The target was a nuclear transport factor 2 family protein from Actinomycetes.

Target sequence, possibly a single domain of the protein: MNLEERVLRLEAAELARGLLNTYSHVLDDPRPETVAALFAEDAVLTTPSASVRGRAEIQAWYEKAFAADPSRKRHFLVHPRVTWLGDFRVRVESSFLFTGRADRRSVIGWGDYDDVIAVGGEPKFVRKDIVPSLATDLAAGWAL

Starting nanobody, numbered sequentially along the chain: EVQLVESGGGLVQAGGSLRLSCVASGINANLANMAWYRQPPGNERDWVATIFDDSTKYADSVKGRFTVSRDNAKNTLYLQMNSLEPEDTATYYCWDPLLLIWGQGTLVTVSS

This is the structural model for those sequences.
Amino acid sequence: MNLEERVLRLEAAELARGLLNTYSHVLDDPRPETVAALFAEDAVLTTPSASVRGRAEIQAWYEKAFAADPSRKRHFLVHPRVTWLGDFRVRVESSFLFTGRADRRSVIGWGDYDDVIAVGGEPKFVRKDIVPSLATDLAAGWAL
Amino acid sequence: EVQLVESGGGLVQAGGSLRLSCVASGINANLANMAWYRQPPGNERDWVATIFDDSTKYADSVKGRFTVSRDNAKNTLYLQMNSLEPEDTATYYCWDPLLLIWGQGTLVTVSS
């Protein structure tokens, strides 16, 4: 791999991590249209309960999700691992931690993201897989 | 689309029992991580019980009286409520914290 290809791949990785950081910031001031704008027009969002194709459908999904749980959240993105896929695409495997706050609820949760990001222009999610692991009220805790 | 639907609420005398159900529809959920909350009249939602894996946790106010269980074949979470007290009067909600979704609630009224 020549120097130009190595630099291109390093820049692609940095752009992809940047998109993930932006995603976490946008989730903490939740506006469905702002989140959807981070996705390609024909992107796919997958959760354990749904697979949603297209930016407009993804926007509707986030709108419903934000309305269903209006608690104040903070998201923390951790240890992204980037794999070059070619064709100006990268796969990023990362984890998230979030806290949620409401009047009588304190929530913590975590899981993983598995993403494909196009970096040939403005970085966009082509595929985002959200794989939650556990979430709970702090009053319950998570000890076995 | 995923929905949680609670049922089994109603009017009961103090000392009585009720069993609430929460049916998950539109998904193939294993119900591994679920919770019950309740909202007393004029108050906010309070945590009641949580089930994850094979573990169950209960608020101090309901320990020994309430039992959470699930039937994965029916995609149903249960709350068995025994020795009910007037202070247990509330709208009861199931919550899926992995999907961040709530049911519509079912009202339990315990008369003295």

All structures and outcomes here came from computation, and none was measured in an experiment.

The first variant combined A29S in CDR1 with F52I in CDR2, and predicted binding was stronger. Position 29 made no lasting contact with the target as either alanine or serine. Phe52 had rested against the target's Leu134, Trp142 and Leu144, and the smaller Ile52 kept the leucines. Nearby, the binder's Lys57 reached Leu144 but lost a hydrogen bond to the backbone of Ala143. A branched aliphatic side chain may have suited this hydrophobic patch, though the comparison could not separate the two changes. Both were carried forward in the running best.

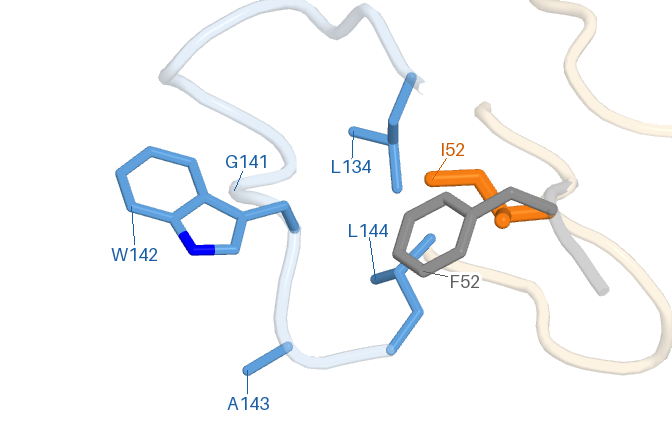
F52I beside the target's Leu134, Trp142 and Leu144, with the old side chain in gray, the new one in orange and target residues in blue. Each close-up shows one of several predicted models, with close polar atoms joined by dashes; the description keeps to bonds found in a majority of the models.

N33G, in CDR1, was strongly disfavored by the calculation. Asn33 had formed a hydrogen bond with the backbone of Ala135, on a target strand, whereas glycine made no consistent contact. An asparagine amide is well suited to pairing with exposed backbone, and losing that anchor probably explained much of the drop. Asn33 stayed.

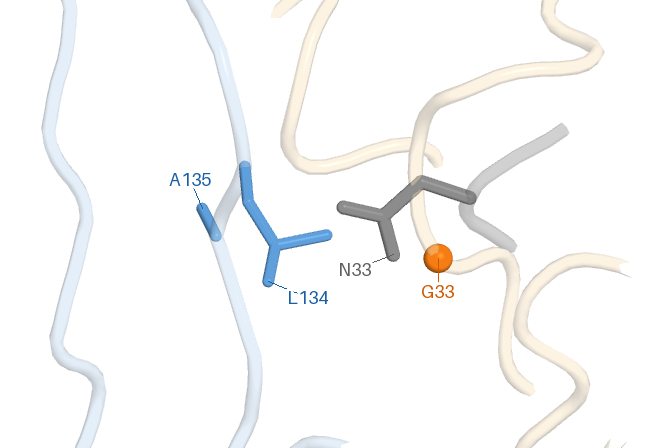
N33G with the target's Leu134 and Ala135.

In CDR3, L98S left predicted binding essentially unchanged. Leu98 had lain along the target's Pro132, Ser133 and Leu134, while serine only grazed Pro48 and Pro132. The leucine's contacts apparently contributed little, a reminder that a residue can touch the target without doing much to hold it. With nothing gained, the running best kept Leu98.

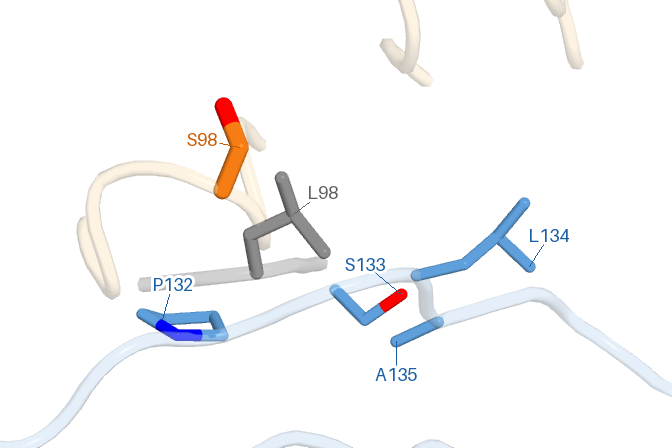
L98S alongside the target strand from Pro132 to Ala135.

Two residues along, L100K was predicted to diminish binding sharply. Leu100 had sat against the target's Asp69 and Phe98. A lysine might look like a natural partner for that aspartate, but the variant could not be placed reliably on the target, so its contacts were unknown. The site may have needed a nonpolar side chain beside the phenylalanine ring. The change was dropped.

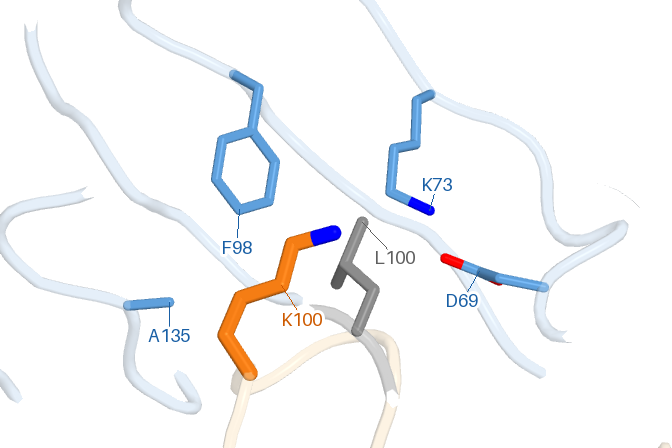
L100K with the target's Asp69, Lys73, Phe98 and Ala135.

The CDR1 change I27H was neither favored nor disfavored by the calculation. Isoleucine and histidine each just brushed Pro48 in a target loop. So near the edge of the interface, exchanging a hydrophobic side chain for a polar ring seemed to matter little, and Ile27 remained.

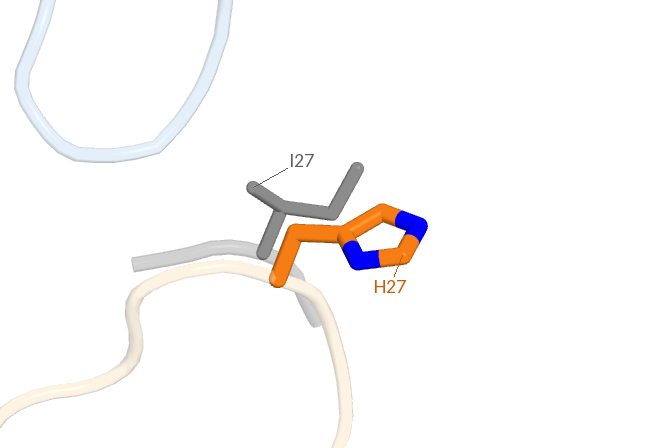
I27H, with no target residue near enough to be drawn.

With S55F in CDR2, predicted binding was weaker. Phenylalanine touched the target's Leu144, as serine had, but the binder's Ile52 and Lys57 both lost their contact with that residue. The large ring appeared to crowd its neighbors away from Leu144 without finding any new partner of its own. It was not kept.

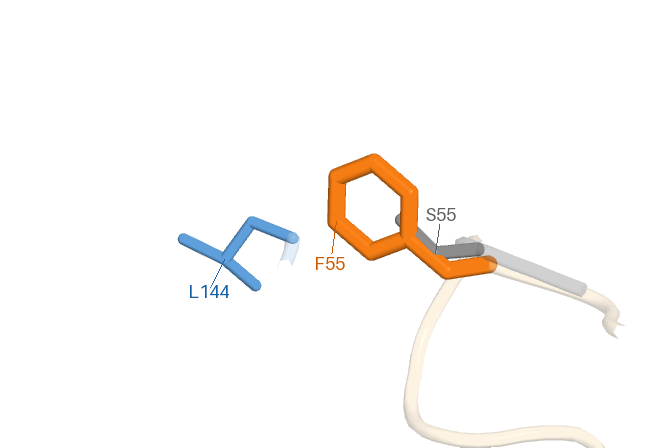
S55F next to the target's Leu144.

The next variant paired I27A in CDR1 with L99F in CDR3 and was disfavored by the calculation. Alanine gave up the faint contact that Ile27 had with the target's Pro48. Phe99 retained the leucine's contacts with Pro48 and Ser49 and also reached Pro132. The contacts offered no clear reason for the decline, and neither change could be blamed alone, since histidine being tolerated at position 27 did not mean alanine would be. Both were discarded.

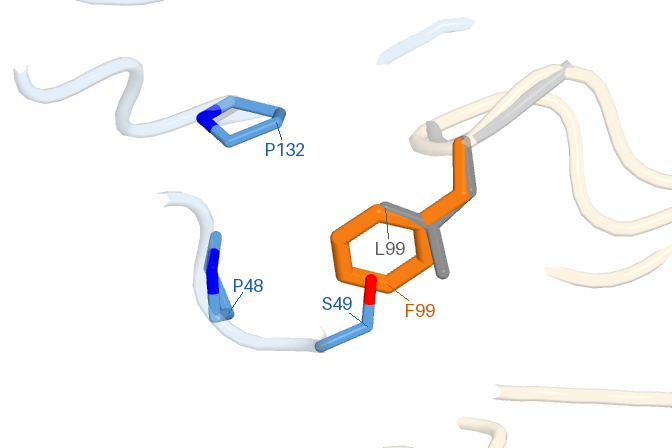
L99F among the target's Pro48, Ser49 and Pro132.

T50W, in CDR2, was predicted to diminish binding. Thr50 had touched only the target's Ala140, and tryptophan spread further, over Ala135, Thr136 and Asp137. Although the binder's Ile27 also picked up Ser49, its Trp47 lost Asp137, and Ile52 and Lys57 lost Leu144. The indole seemed to win its extra surface at the expense of the residues around it, and threonine was retained.

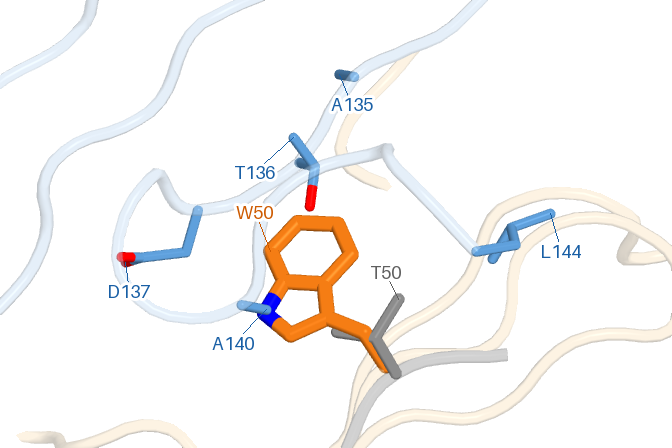
T50W facing the target's Ala135, Thr136, Asp137, Ala140 and Leu144.

Predicted binding was also weaker with K57R, a conservative change in CDR2. Arginine kept the positive charge and the contacts with the target's Ala140 and Leu144, but lacked the hydrogen bond that Lys57 made to the Ala140 backbone in this comparison. Its broad guanidinium group may have fitted that loop less neatly than the slender lysine did. Lys57 stayed.

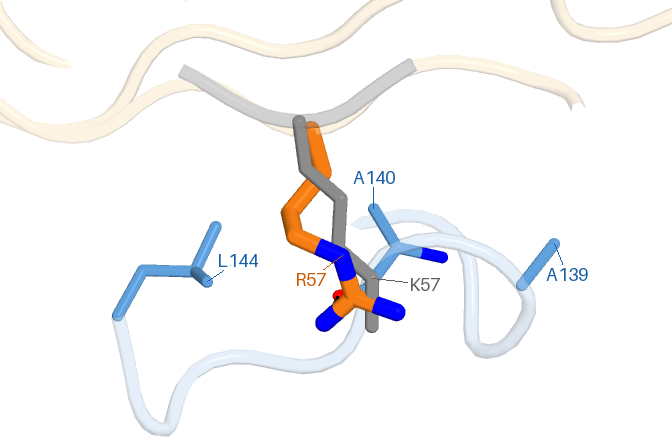
K57R near the target's Ala139, Ala140 and Leu144.

Together, I52L in CDR2 and L100T in CDR3 were heavily disfavored by the calculation. The nanobody adopted a different pose, in which Leu52 met the target's Pro70 instead of Leu134 and Leu144. Thr100 found no stable partner, leaving behind Asp69 and Phe98. This echoed the earlier replacement of Leu100 with a polar residue, but the change at position 52 could also have contributed. Neither was carried forward.

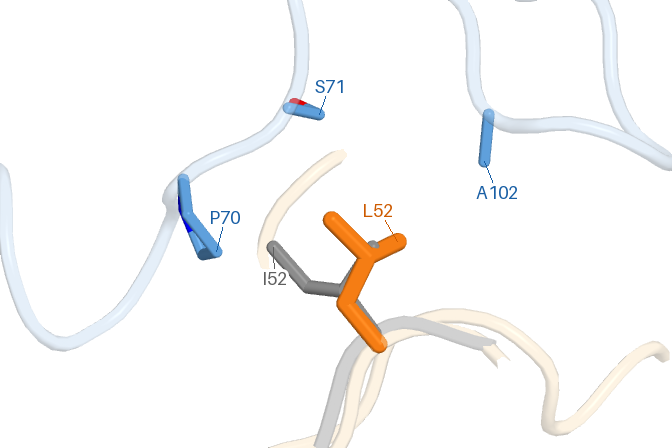
I52L with the target's Pro70, Ser71 and Ala102, the earlier binder superimposed on this variant's pose.

P97W, in CDR3, was predicted to boost binding. Pro97 had touched only the target's Ala135, while tryptophan covered Val107, Ala135, Thr136 and Asp137, all in strands. Its neighbors rearranged too: the binder's Trp95 moved from Val107 to Ala68 and Asp69, and Trp102 traded Arg105 for a hydrogen bond to the Ala68 backbone. The broad, flat indole probably covered strand surface that proline could not reach, and the overall gain outweighed the loss of a salt bridge between the binder's Glu1 and the target's Lys64. This variant became the running best.

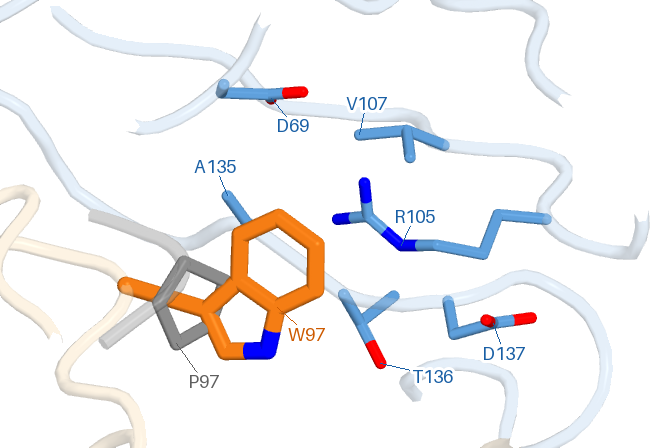
P97W with the target's Val107, Ala135, Thr136 and Asp137, along with Asp69 and Arg105.

I52F restored the original CDR2 residue, and predicted binding was weaker. In the running best, Ile52 now touched the target's Leu134, Trp142 and Leu144. Phenylalanine kept Leu134 and Trp142 but leaned toward Gly141 and Ala143 in place of Leu144. The binder's Lys57 also lost Leu144, and Ser55 lost a hydrogen bond to its backbone. Because this variant tested position 52 alone, it supported a real preference in the model for isoleucine, perhaps because it left Leu144 better seated. Ile52 was kept.

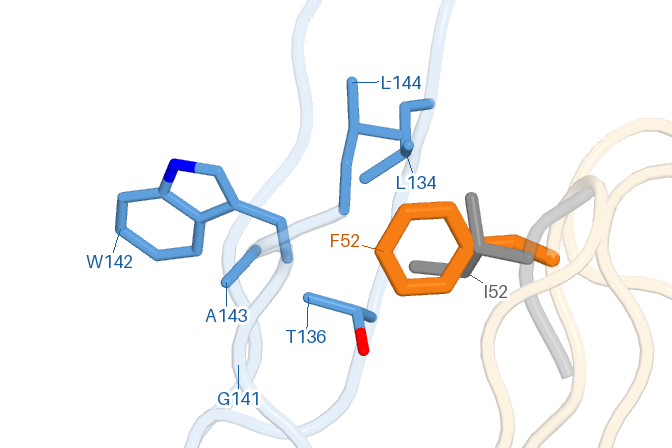
I52F with the target's Leu134, Thr136 and the stretch from Gly141 to Leu144.

S55G, also in CDR2, was favored by the calculation. Ser55 had touched the target's Leu144 and formed a hydrogen bond with its backbone, whereas glycine only skimmed it. The contacts therefore did not explain the gain. Glycine can take backbone angles that are difficult for other residues, so it may have eased the CDR2 turn, and a preference for little bulk here would also fit the earlier result with phenylalanine. Gly55 joined the running best.

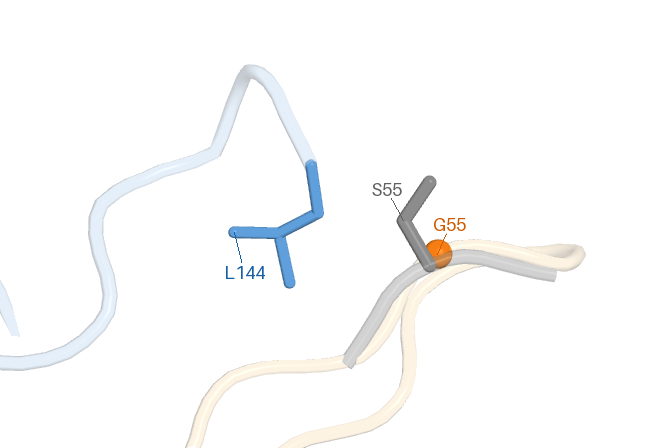
S55G beside the target's Leu144.

The calculation disfavored T50Y in CDR2. Tyrosine preserved the threonine's contact with the target's Ala140 and added a hydrogen bond to Asp137, while the binder's Lys57 gained one to the Ala139 backbone. However, Trp97 lost its contact with Asp137. As with tryptophan at this position, a large ring reached Asp137 and another binder residue lost it, suggesting competition for space that the new hydrogen bonds could not offset. Thr50 stayed.

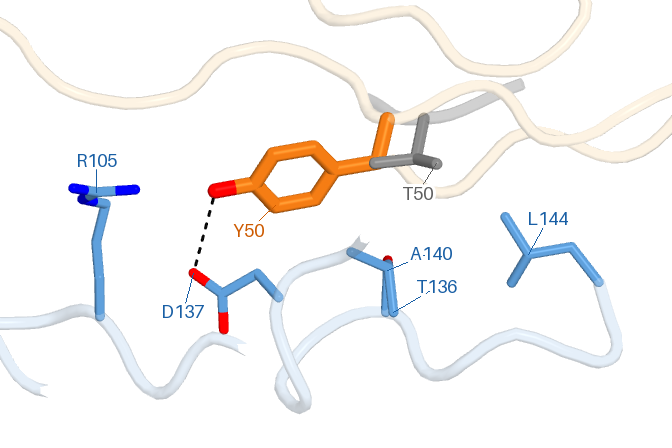
T50Y with the target's Arg105, Thr136, Asp137, Ala140 and Leu144.

W97S, in CDR3, made predicted binding much weaker. Ser97 still touched the target's Ala135 and formed a backbone-to-backbone hydrogen bond with it, but abandoned Val107, Thr136 and Asp137. The pose shifted, separating the binder's Trp95 from Ala68 and Leu98 from Pro132, and breaking the hydrogen bond from Asn33 to Ala135. With both proline and serine faring worse, the tryptophan's size seemed to be what braced this part of the interface. It remained in place.

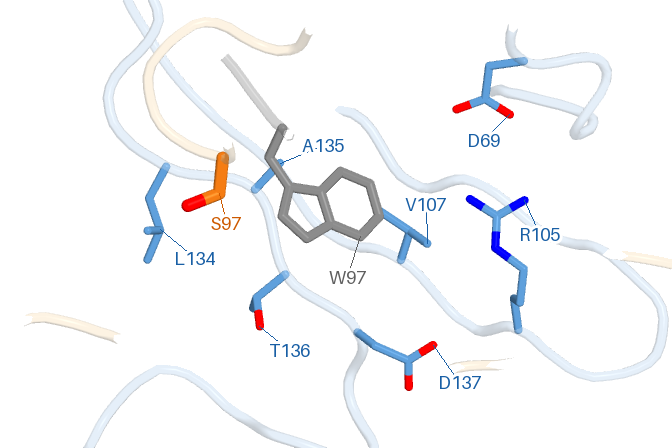
W97S with the target's Asp69, Arg105, Val107 and the strand from Leu134 to Asp137.

Back in CDR2, K57I was predicted to diminish binding. Isoleucine touched the target's Ala140 and Leu144 just as lysine had, so the contacts did not account for the difference. Lysine had now outperformed both a charged and a nonpolar replacement, which hinted that its slim, flexible shape mattered. It was retained.

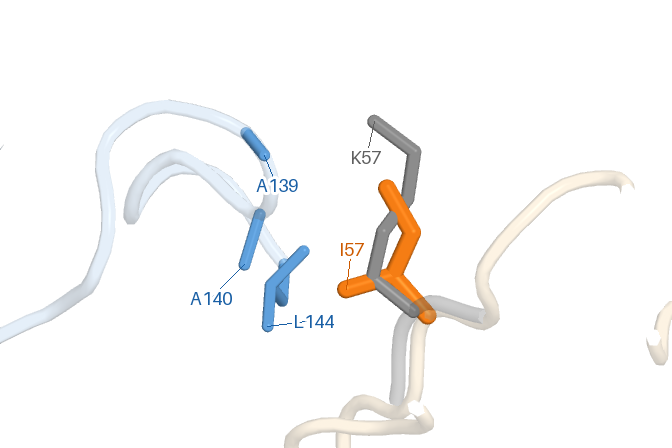
K57I near the target's Ala139, Ala140 and Leu144.

With W95Y in CDR3, predicted binding was far weaker. Trp95 had pressed against the target's Ala68, in a helix, and the adjoining loop residue Asp69. Tyrosine kept only a glancing contact with Asp69. Being aromatic was evidently not enough, and the wider double ring was probably needed to span the site. The change was rejected.

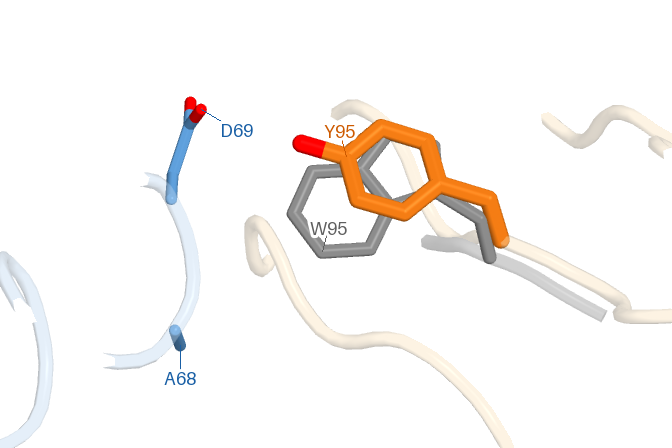
W95Y beside the target's Ala68 and Asp69.

The best design overall carried A29S, F52I, S55G and P97W. Its predicted binding was much stronger than that of the starting nanobody, and its interface was modelled with confidence.

Final sequence: EVQLVESGGGLVQAGGSLRLSCVASGINSNLANMAWYRQPPGNERDWVATIIDDGTKYADSVKGRFTVSRDNAKNTLYLQMNSLEPEDTATYYCWDWLLLIWGQGTLVTVSS

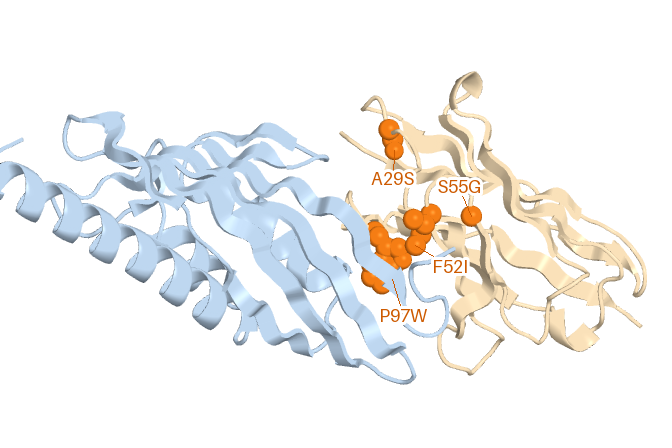
The final complex, with the target in pale blue, the binder in pale orange and the side chains that differ from the start as orange spheres.

Against this target, the predictions favored large tryptophan rings in CDR3, with Trp97 across the target's Val107 and Ala135 to Asp137, and Trp95 against Ala68 and Asp69. They also favored Asn33 as a hydrogen-bonding partner for the Ala135 backbone, and a hydrophobic leucine at binder position 100, even though it made no clear contact in the final model. In CDR2, the preferred side chains were compact or slender: Thr50 at the target's Ala140, Ile52 against Leu134, Trp142 and Leu144, Gly55 with no side chain at all, and Lys57 along Ala140 and Leu144.

The nanobody's framework supplied further contacts that were never varied, including a hydrogen bond from Tyr37 to the target's Asp137, a salt bridge from Asp46 to Arg104 and a hydrogen bond from Trp102 to the Ala68 backbone. Binder positions 27 and 98 each tolerated a polar replacement. The predictions argued against aromatic rings at binder positions 50, 52 and 55, smaller residues at 33, 95 and 97, arginine or isoleucine at 57, and lysine at 100. Added bulk was favored where it covered open target surface, and disfavored where it appeared to crowd out neighbors that were already well placed.